Designing an antibody Fv against a DUF433 protein

The target is a bacterial DUF433 domain-containing protein: MSRLERIVIDPEVVHGRPRVRGTRMRVTDVLSLLAAGAAESEILQNYPYLTADDIKACLEYAAAQADHAVLIAS

The starting binder, numbered sequentially along each chain, is: VH: QVQLVQSGAEVKKPGASVKVSCKASGYNFLRYFIQWVRQAPGQGLEWMGEILLELGSTEYTENFKDRVTMTRDTSTSTVYMELSSLRSEDTAVYYCARPNYYNSTEHTEPVWGQGTLVTVSS VL: DIQMTQSPSSLSASVGDRVTITCGASENVYDYLNWYQQKPGKAPKLLIYGASNLEDGVPSRFSGSGSGTDFTLTISSLQPEDFATYYCQNTYSSVMTFGQGTKVEIK

Predicted structure:
Amino acid sequence: MSRLERIVIDPEVVHGRPRVRGTRMRVTDVLSLLAAGAAESEILQNYPYLTADDIKACLEYAAAQADHAVLIAS
Amino acid sequence: QVQLVQSGAEVKKPGASVKVSCKASGYNFLRYFIQWVRQAPGQGLEWMGEILLELGSTEYTENFKDRVTMTRDTSTSTVYMELSSLRSEDTAVYYCARPNYYNSTEHTEPVWGQGTLVTVSS
Amino acid sequence: DIQMTQSPSSLSASVGDRVTITCGASENVYDYLNWYQQKPGKAPKLLIYGASNLEDGVPSRFSGSGSGTDFTLTISSLQPEDFATYYCQNTYSSVMTFGQGTKVEIK
Repeated sequence: MSRLERIVIDPEVVHGRPRVRGTRMRVTDVLSLLAAGAAESEILQNYPYLTADDIKACLEYAAAQADHAVLIAS
Repeated sequence: QVQLVQSGAEVKKPGASVKVSCKASGYNFLRYFIQWVRQAPGQGLEWMGEILLELGSTEYTENFKDRVTMTRDTSTSTVYMELSSLRSEDTAVYYCARPNYYNSTEHTEPVWGQGTLVTVSS
Repeated sequence: DIQMTQSPSSLSASVGDRVTITCGASENVYDYLNWYQQKPGKAPKLLIYGASNLEDGVPSRFSGSGSGTDFTLTISSLQPEDFATYYCQNTYSSVMTFGQGTKVEIK
């Protein structure tokens, strides 16, 4: 399964938030753990249904989305 | 022992709010989602939303997103579900639950709270 | 939201009967489907997860099959303790919708 296939968005939800396929974890949940300083190994230990490829998929998805952002208001 | 213990039954008037608590014990609850499911008398199960305890991040159904707020207190291992602008059709038993999860080698069983009856009547 | 439609809504059966309950999803949920049993006044009890995996402690007379949009719960030989309401649940999407339930009653 390619890393992009690991990230899903509900087709019926307007502005649906991307999630790791087959789990409850959203991309933002994984990124928030990393931003709080959790190591990848710590995340995998605490969330055993995630794989290393899932975490990498979240990072790749976010990088792609950031590449398309034009303006970010603060 | 792994369990979810909910607050007691409540009686409310239309237009009020209710806040139901769900205290987790016997496991590291931070890494799990807690979901809320309600069941009106004689009716089926209705999934309302979920919260990830570690981050406080939430997901609500469209039906409830404008009236429900889920919060947590990590120091007491407790989740709260607050439903506002109550109507008679909100009369139901409200359950908190930790869903099951699994992969090819492991499975964690679900845990359900005992349920909290909320009655909305004038 | 993905709609989950159970059939039948209720059925009457005798001890020893083979019982089949179906659950249809409005969109592909792959194998992310749970089955629950609920008795009056009690929280639901998980029977089947991932469409076909028997939960620990659940009798082997219960089985689940299907994938995609069409799922089946089978009780091979109905026992007195199996008279209850059964629910399927989509566990794939953001909103983990339940079917409307199937009440299994004594004939």

All structures and binding effects described here are computed predictions, not measurements.

Is predicted binding lost with heavy-chain F33Y? Yes, it declines sharply, and the starting design remains the reference. Tyrosine keeps phenylalanine's packing against target R24 and M25, reaches R26 and hydrogen-bonds to D29. However, heavy-chain L55, T58 and N103 each lose an interaction, suggesting that the extra hydroxyl disturbs the wider fit.

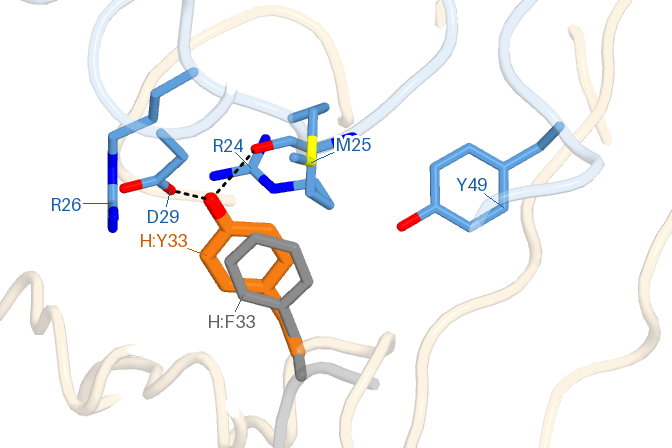
Heavy-chain F33Y, with the old side chain gray, the new one orange, and target R24, M25, R26 and D29 blue. Each close-up shows one of several predicted models, with close polar atoms joined by dashes; the text counts only contacts that most of the models share.

True or false: heavy-chain P99I with Y101Q would cost some predicted binding. False; the model shows a gain, and this variant becomes the reference. Neither residue at 99 steadily touches the target, while position 101 trades packing against target Y49 for a faint contact with G22. These contacts explain neither the gain nor which replacement supplies it.

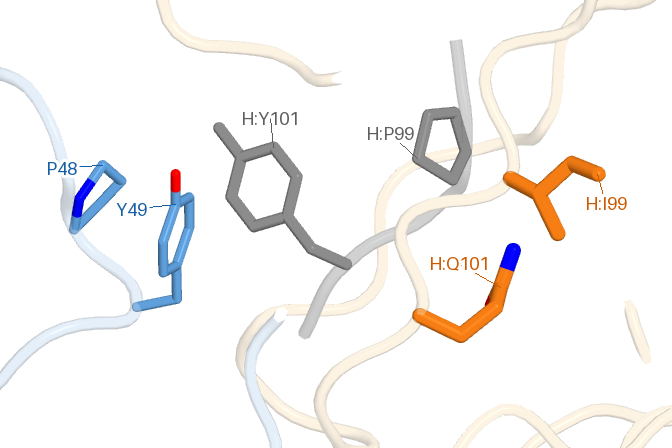
Heavy-chain P99I and Y101Q, with target P48 and Y49.

Does the heavy-chain Y102F variant enhance modelled binding? No, it is essentially unaltered, and the reference stands. Tyrosine only grazes target G22 and Y49, whereas phenylalanine rests against Y49. The hydroxyl appears dispensable.

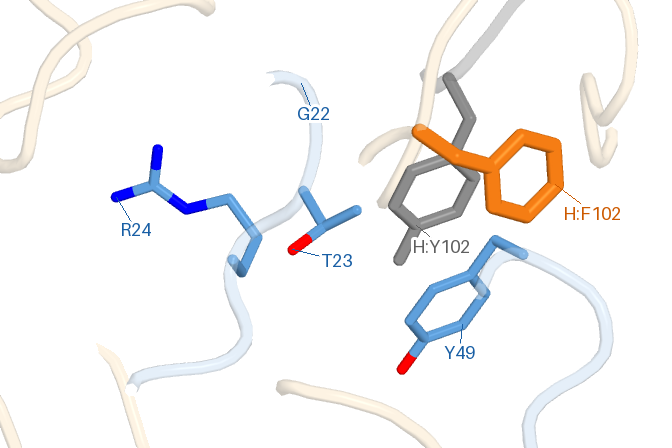
Heavy-chain Y102F, with target G22, T23, R24 and Y49.

Is predicted binding lost with heavy-chain E59K? Yes, it falls steeply, and glutamate stays. Glutamate forms salt bridges with target R17 and R26. Lysine removes both and puts a positive charge near target R24 and R26, probably turning attraction into repulsion.

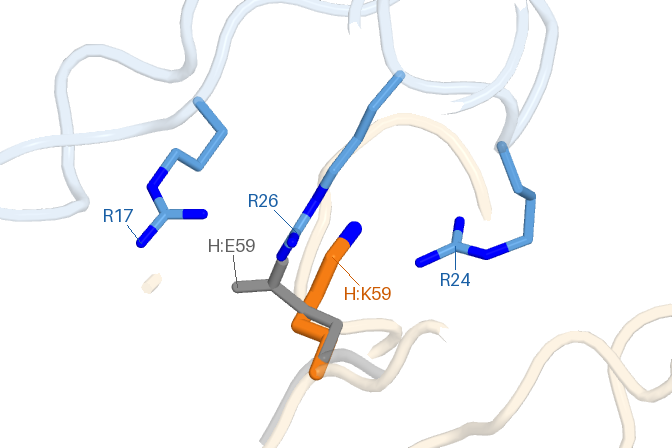
Heavy-chain E59K, with target R17, R24 and R26.

True or false: light-chain S93Y would weaken computed binding. False; it holds about level, and serine stays. Both residues hydrogen-bond to target R24 through their backbone, which may explain the tolerance. The ring adds packing against target D10 and P11 without a net benefit.

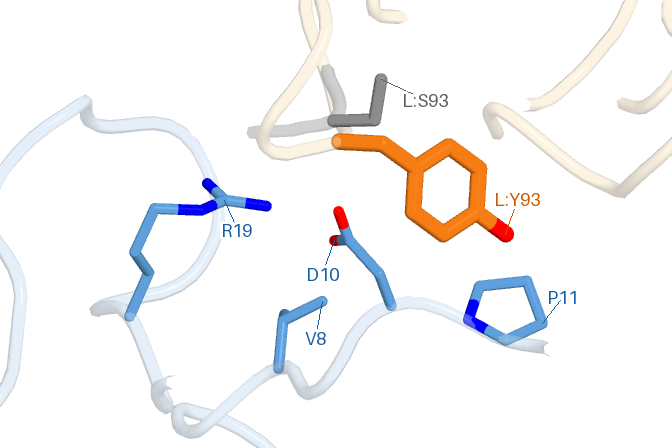
Light-chain S93Y, with target V8, D10, P11 and R19.

Does light-chain M96E enhance predicted binding? No, it hardly changes, so the reference stands. Glutamate lies against target R24 as methionine does and adds a salt bridge. The cost of stripping water from the charge may cancel that attraction.

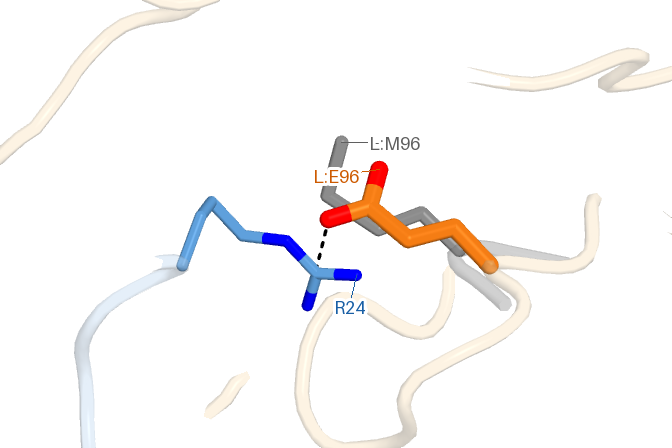
Light-chain M96E, with target R24.

Is modelled binding lost with heavy-chain R31H? No, it improves, and histidine is carried forward. It keeps arginine's packing against target N46 and Y47 but gives up the hydrogen bonds to N46. The contacts alone do not explain the gain, though a less flexible, mostly neutral side chain may be easier to accommodate.

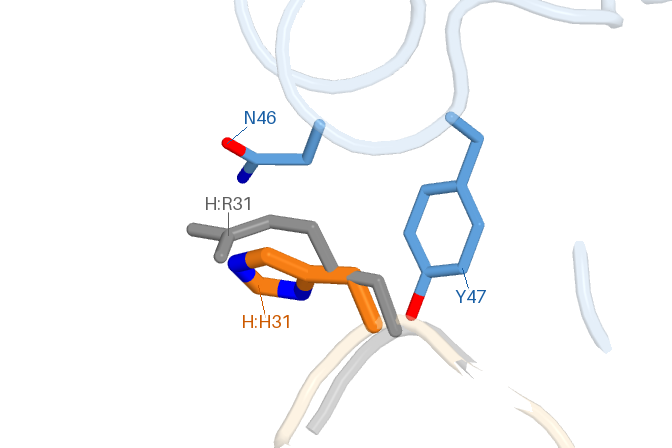
Heavy-chain R31H, with target N46 and Y47.

True or false: light-chain M96L would cost some expected binding. False; the prediction is about the same, and methionine stays. Leucine also sits against target R24. With the glutamate result, this suggests that several medium-sized side chains can fill the space.

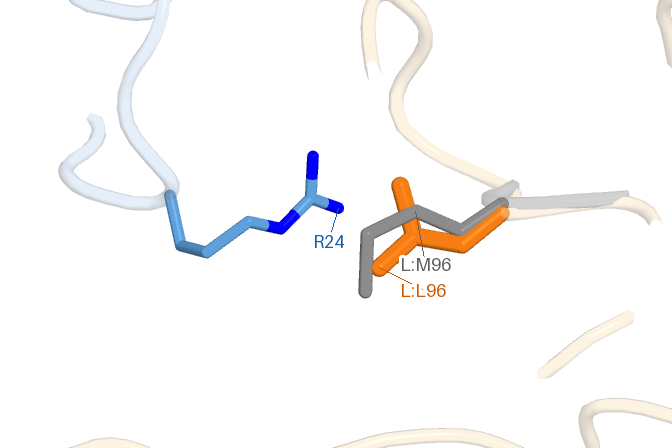
Light-chain M96L, with target R24.

Does heavy-chain F33N with light-chain Y32N enhance predicted binding? No, it greatly reduces it, and both are dropped. In the reference, heavy-chain F33 contacts target R24 and M25, and light-chain Y32 contacts target R21 and G22. The variant cannot be placed reliably on the target, so its contacts are unknown. Small polar amides may supply too little packing surface, but neither replacement can be blamed alone.

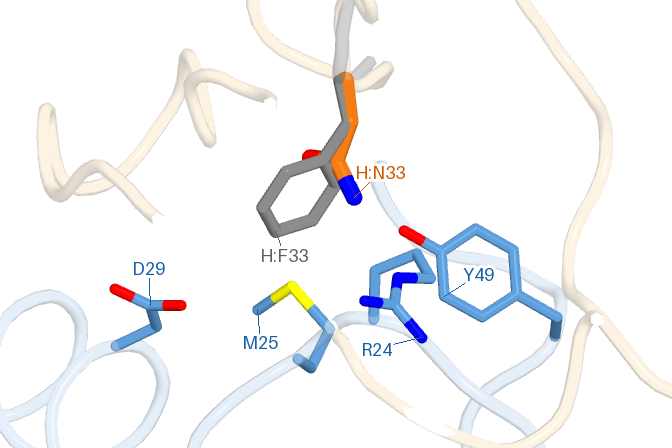
Heavy-chain F33N, laid onto the earlier design's pose, with target R24, M25, D29 and Y49.

Is computed binding lost with heavy-chain Q101E? No, it is preserved, though glutamine stays. In the current reference, glutamine packs against target R24 and Y49, hydrogen-bonding to Y49 and to the R24 backbone. Glutamate keeps only the R24 interactions, while heavy-chain H31 and Y32 pick up target Y49, perhaps compensating.

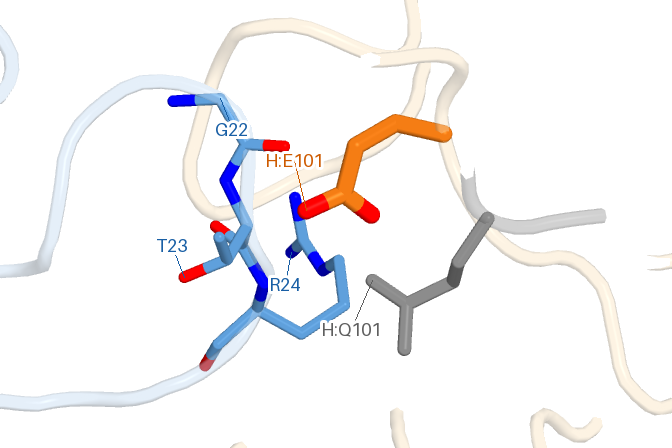
Heavy-chain Q101E, with the old binder laid onto the new pose beside target G22, T23 and R24.

True or false: heavy-chain F33L would cost some predicted binding. False; it is retained without improvement, and phenylalanine stays. Leucine keeps the contact with target R24 but loses M25. Given the tyrosine and asparagine variants, a nonpolar side chain seems to matter more here than an aromatic ring.

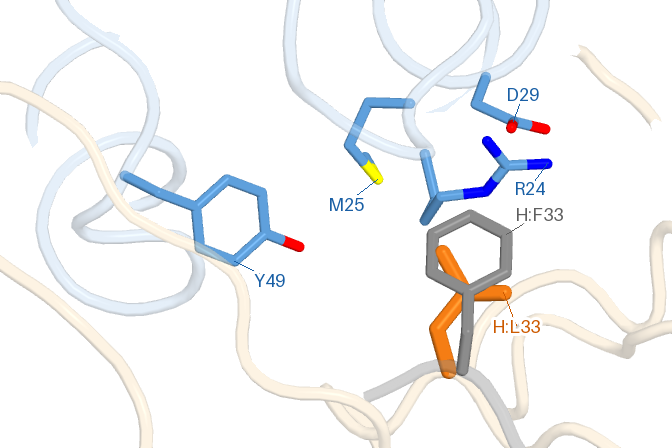
Heavy-chain F33L, with target R24, M25, D29 and Y49.

Does heavy-chain Q101Y with Y102K enhance modelled binding? No, it is much the same, and neither is kept. Tyrosine still lies against target R24 but loses glutamine's hydrogen bonds and Y49 contact. Lysine packs against target Y49, which the old residue at 102 only brushes, so the changes may offset each other.

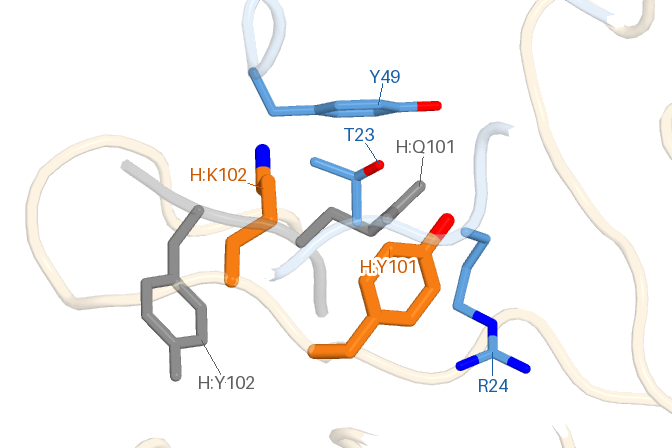
Heavy-chain Q101Y and Y102K, with target T23, R24 and Y49.

Is predicted binding lost with heavy-chain L55R? Yes, it declines greatly, and leucine stays. Leucine fits against the helical target residues D29, S32 and L33. Arginine keeps only S32 and forms no salt bridge with D29, while heavy-chain E54 loses its contact with target L33. A long, charged side chain apparently suits this patch poorly.

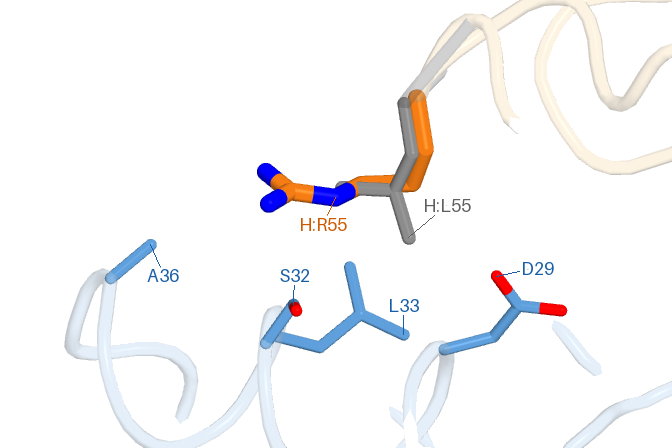
Heavy-chain L55R, with target D29, S32, L33 and A36.

True or false: heavy-chain S104D would weaken computed binding. False; it strengthens it, and this variant becomes the reference. Serine has no steady target contact, and aspartate only skims target P48 and Y49. Heavy-chain Y32 gains packing against both, and the heavy-chain H31 backbone bonds to target Y49, while heavy-chain Q101 and N103 lose hydrogen bonds to that patch. The benefit may therefore come indirectly, through resettled loops.

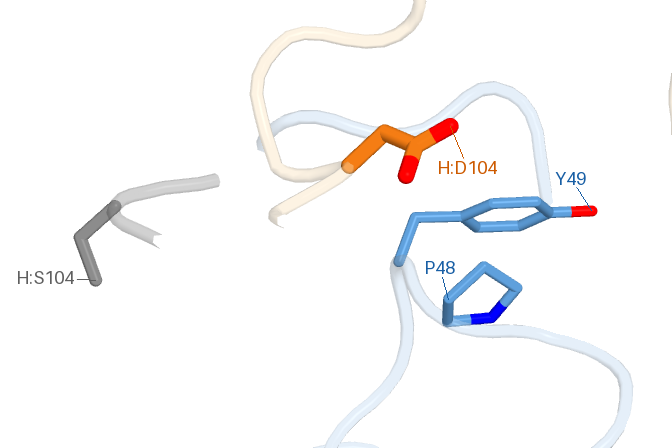
Heavy-chain S104D, with the old binder laid onto the new pose beside target P48 and Y49.

Does heavy-chain N103D enhance predicted binding? No, it reduces it, and asparagine stays. In the reference, this residue hydrogen-bonds to the backbone of target R21 and G22 and packs against G22, T23 and Y49. Aspartate holds no steady contact, and heavy-chain Y32 loses target P48 and Y49. The amide's ability to donate a hydrogen bond, which a carboxylate lacks, may anchor the loop.

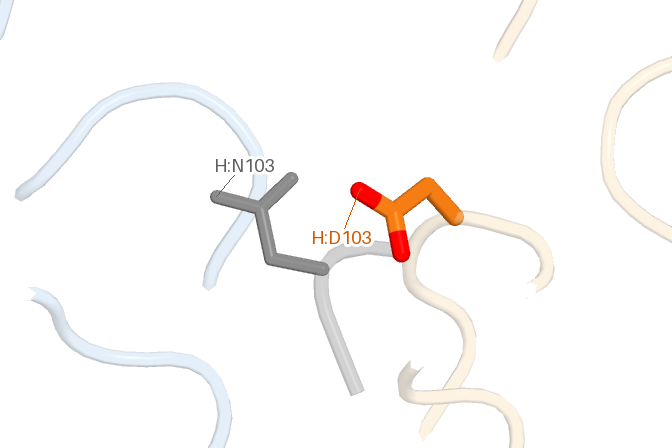
Heavy-chain N103D, with the old binder laid onto the new pose.

Is modelled binding lost with heavy-chain T58W? No, it is preserved, and the reference is unchanged. Both residues hydrogen-bond to target R17 and R26 through their backbone, probably explaining why a much larger side chain makes little difference.

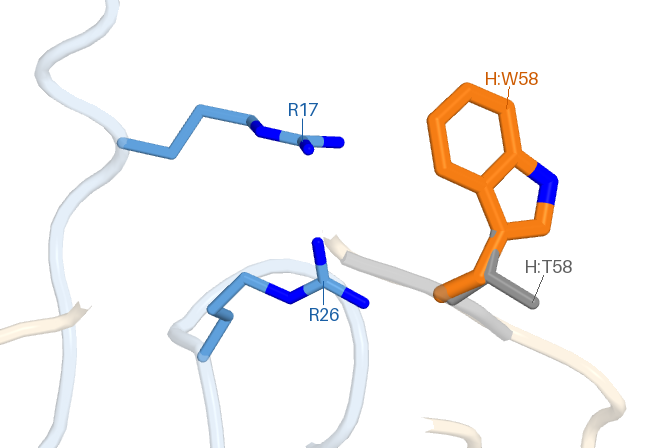
Heavy-chain T58W, with target R17 and R26.

True or false: heavy-chain H31F with Q101Y would cost some predicted binding. True, the model shows a loss, and both are dropped. Phenylalanine keeps histidine's contacts with target N46, Y47 and Y49. Tyrosine loses glutamine's packing against target T23 and its bond to the R24 backbone, and heavy-chain Y102 parts from target G22. Those losses may matter, but Q101Y is tolerated in its earlier pairing, so the cause remains unresolved.

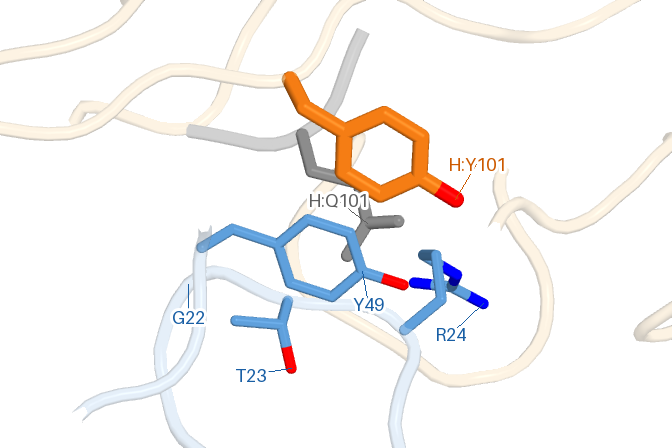
Heavy-chain Q101Y, with target G22, T23, R24 and Y49.

Does heavy-chain L55Y with light-chain S94D enhance computed binding? No, it reduces it sharply, and the reference stands. Tyrosine keeps leucine's contact with target L33 but loses D29 and S32. Aspartate trades serine's hydrogen bonds to target D10 for a salt bridge with R19. The reduced helix packing echoes heavy-chain L55R, although either replacement could be responsible.

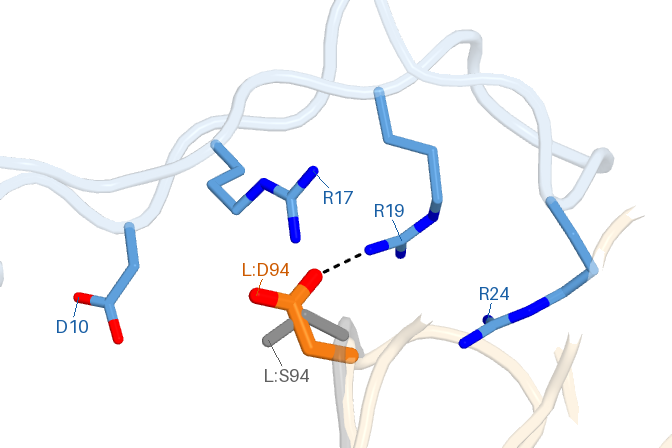
Light-chain S94D, with target D10, R17, R19 and R24.

The best design carries heavy-chain R31H, P99I, Y101Q and S104D. It has a confidently modelled interface and is predicted to bind far better than the start: VH: QVQLVQSGAEVKKPGASVKVSCKASGYNFLHYFIQWVRQAPGQGLEWMGEILLELGSTEYTENFKDRVTMTRDTSTSTVYMELSSLRSEDTAVYYCARINQYNDTEHTEPVWGQGTLVTVSS VL: DIQMTQSPSSLSASVGDRVTITCGASENVYDYLNWYQQKPGKAPKLLIYGASNLEDGVPSRFSGSGSGTDFTLTISSLQPEDFATYYCQNTYSSVMTFGQGTKVEIK

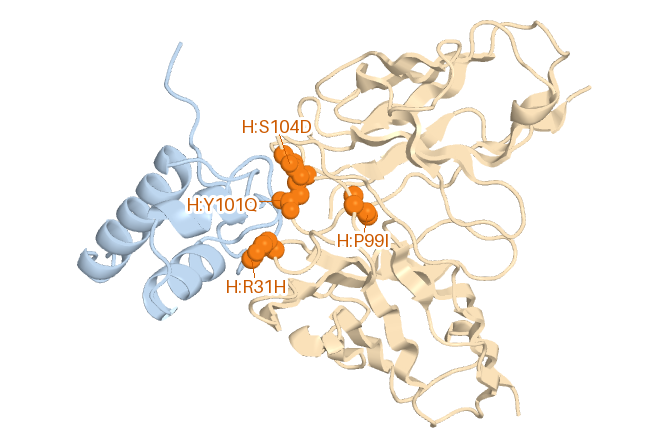
The final complex, with the target pale blue, the binder pale orange and side chains that differ from the start as orange spheres.

What does this target want from a binder? The predictions favor acidic side chains facing its arginines, with heavy-chain E59 pairing with target R17 and R26, and the unvaried heavy-chain E50 with target R24. They favor nonpolar packing from phenylalanine or leucine at heavy-chain 33, and leucine at heavy-chain 55 against the target helix. Around target R21 to R24 and N46 to Y49, they favor heavy-chain histidine at 31, an amide at 103 and aspartate at 104, along with I99 and Q101 as a pair.

Heavy-chain 58 and light-chain 93, which bond through their backbones, tolerate the replacements tried, as do heavy-chain 102 and light-chain 96. In the heavy chain, the predictions argue against positive charge at 55 or 59, tyrosine at 33 and aspartate at 103. They also disfavor asparagines at heavy-chain 33 and light-chain 32 together, heavy-chain H31F with Q101Y, and heavy-chain L55Y with light-chain S94D. Overall, they favor preserving the existing packing and charge pairing over simply adding a hydrogen bond or salt bridge.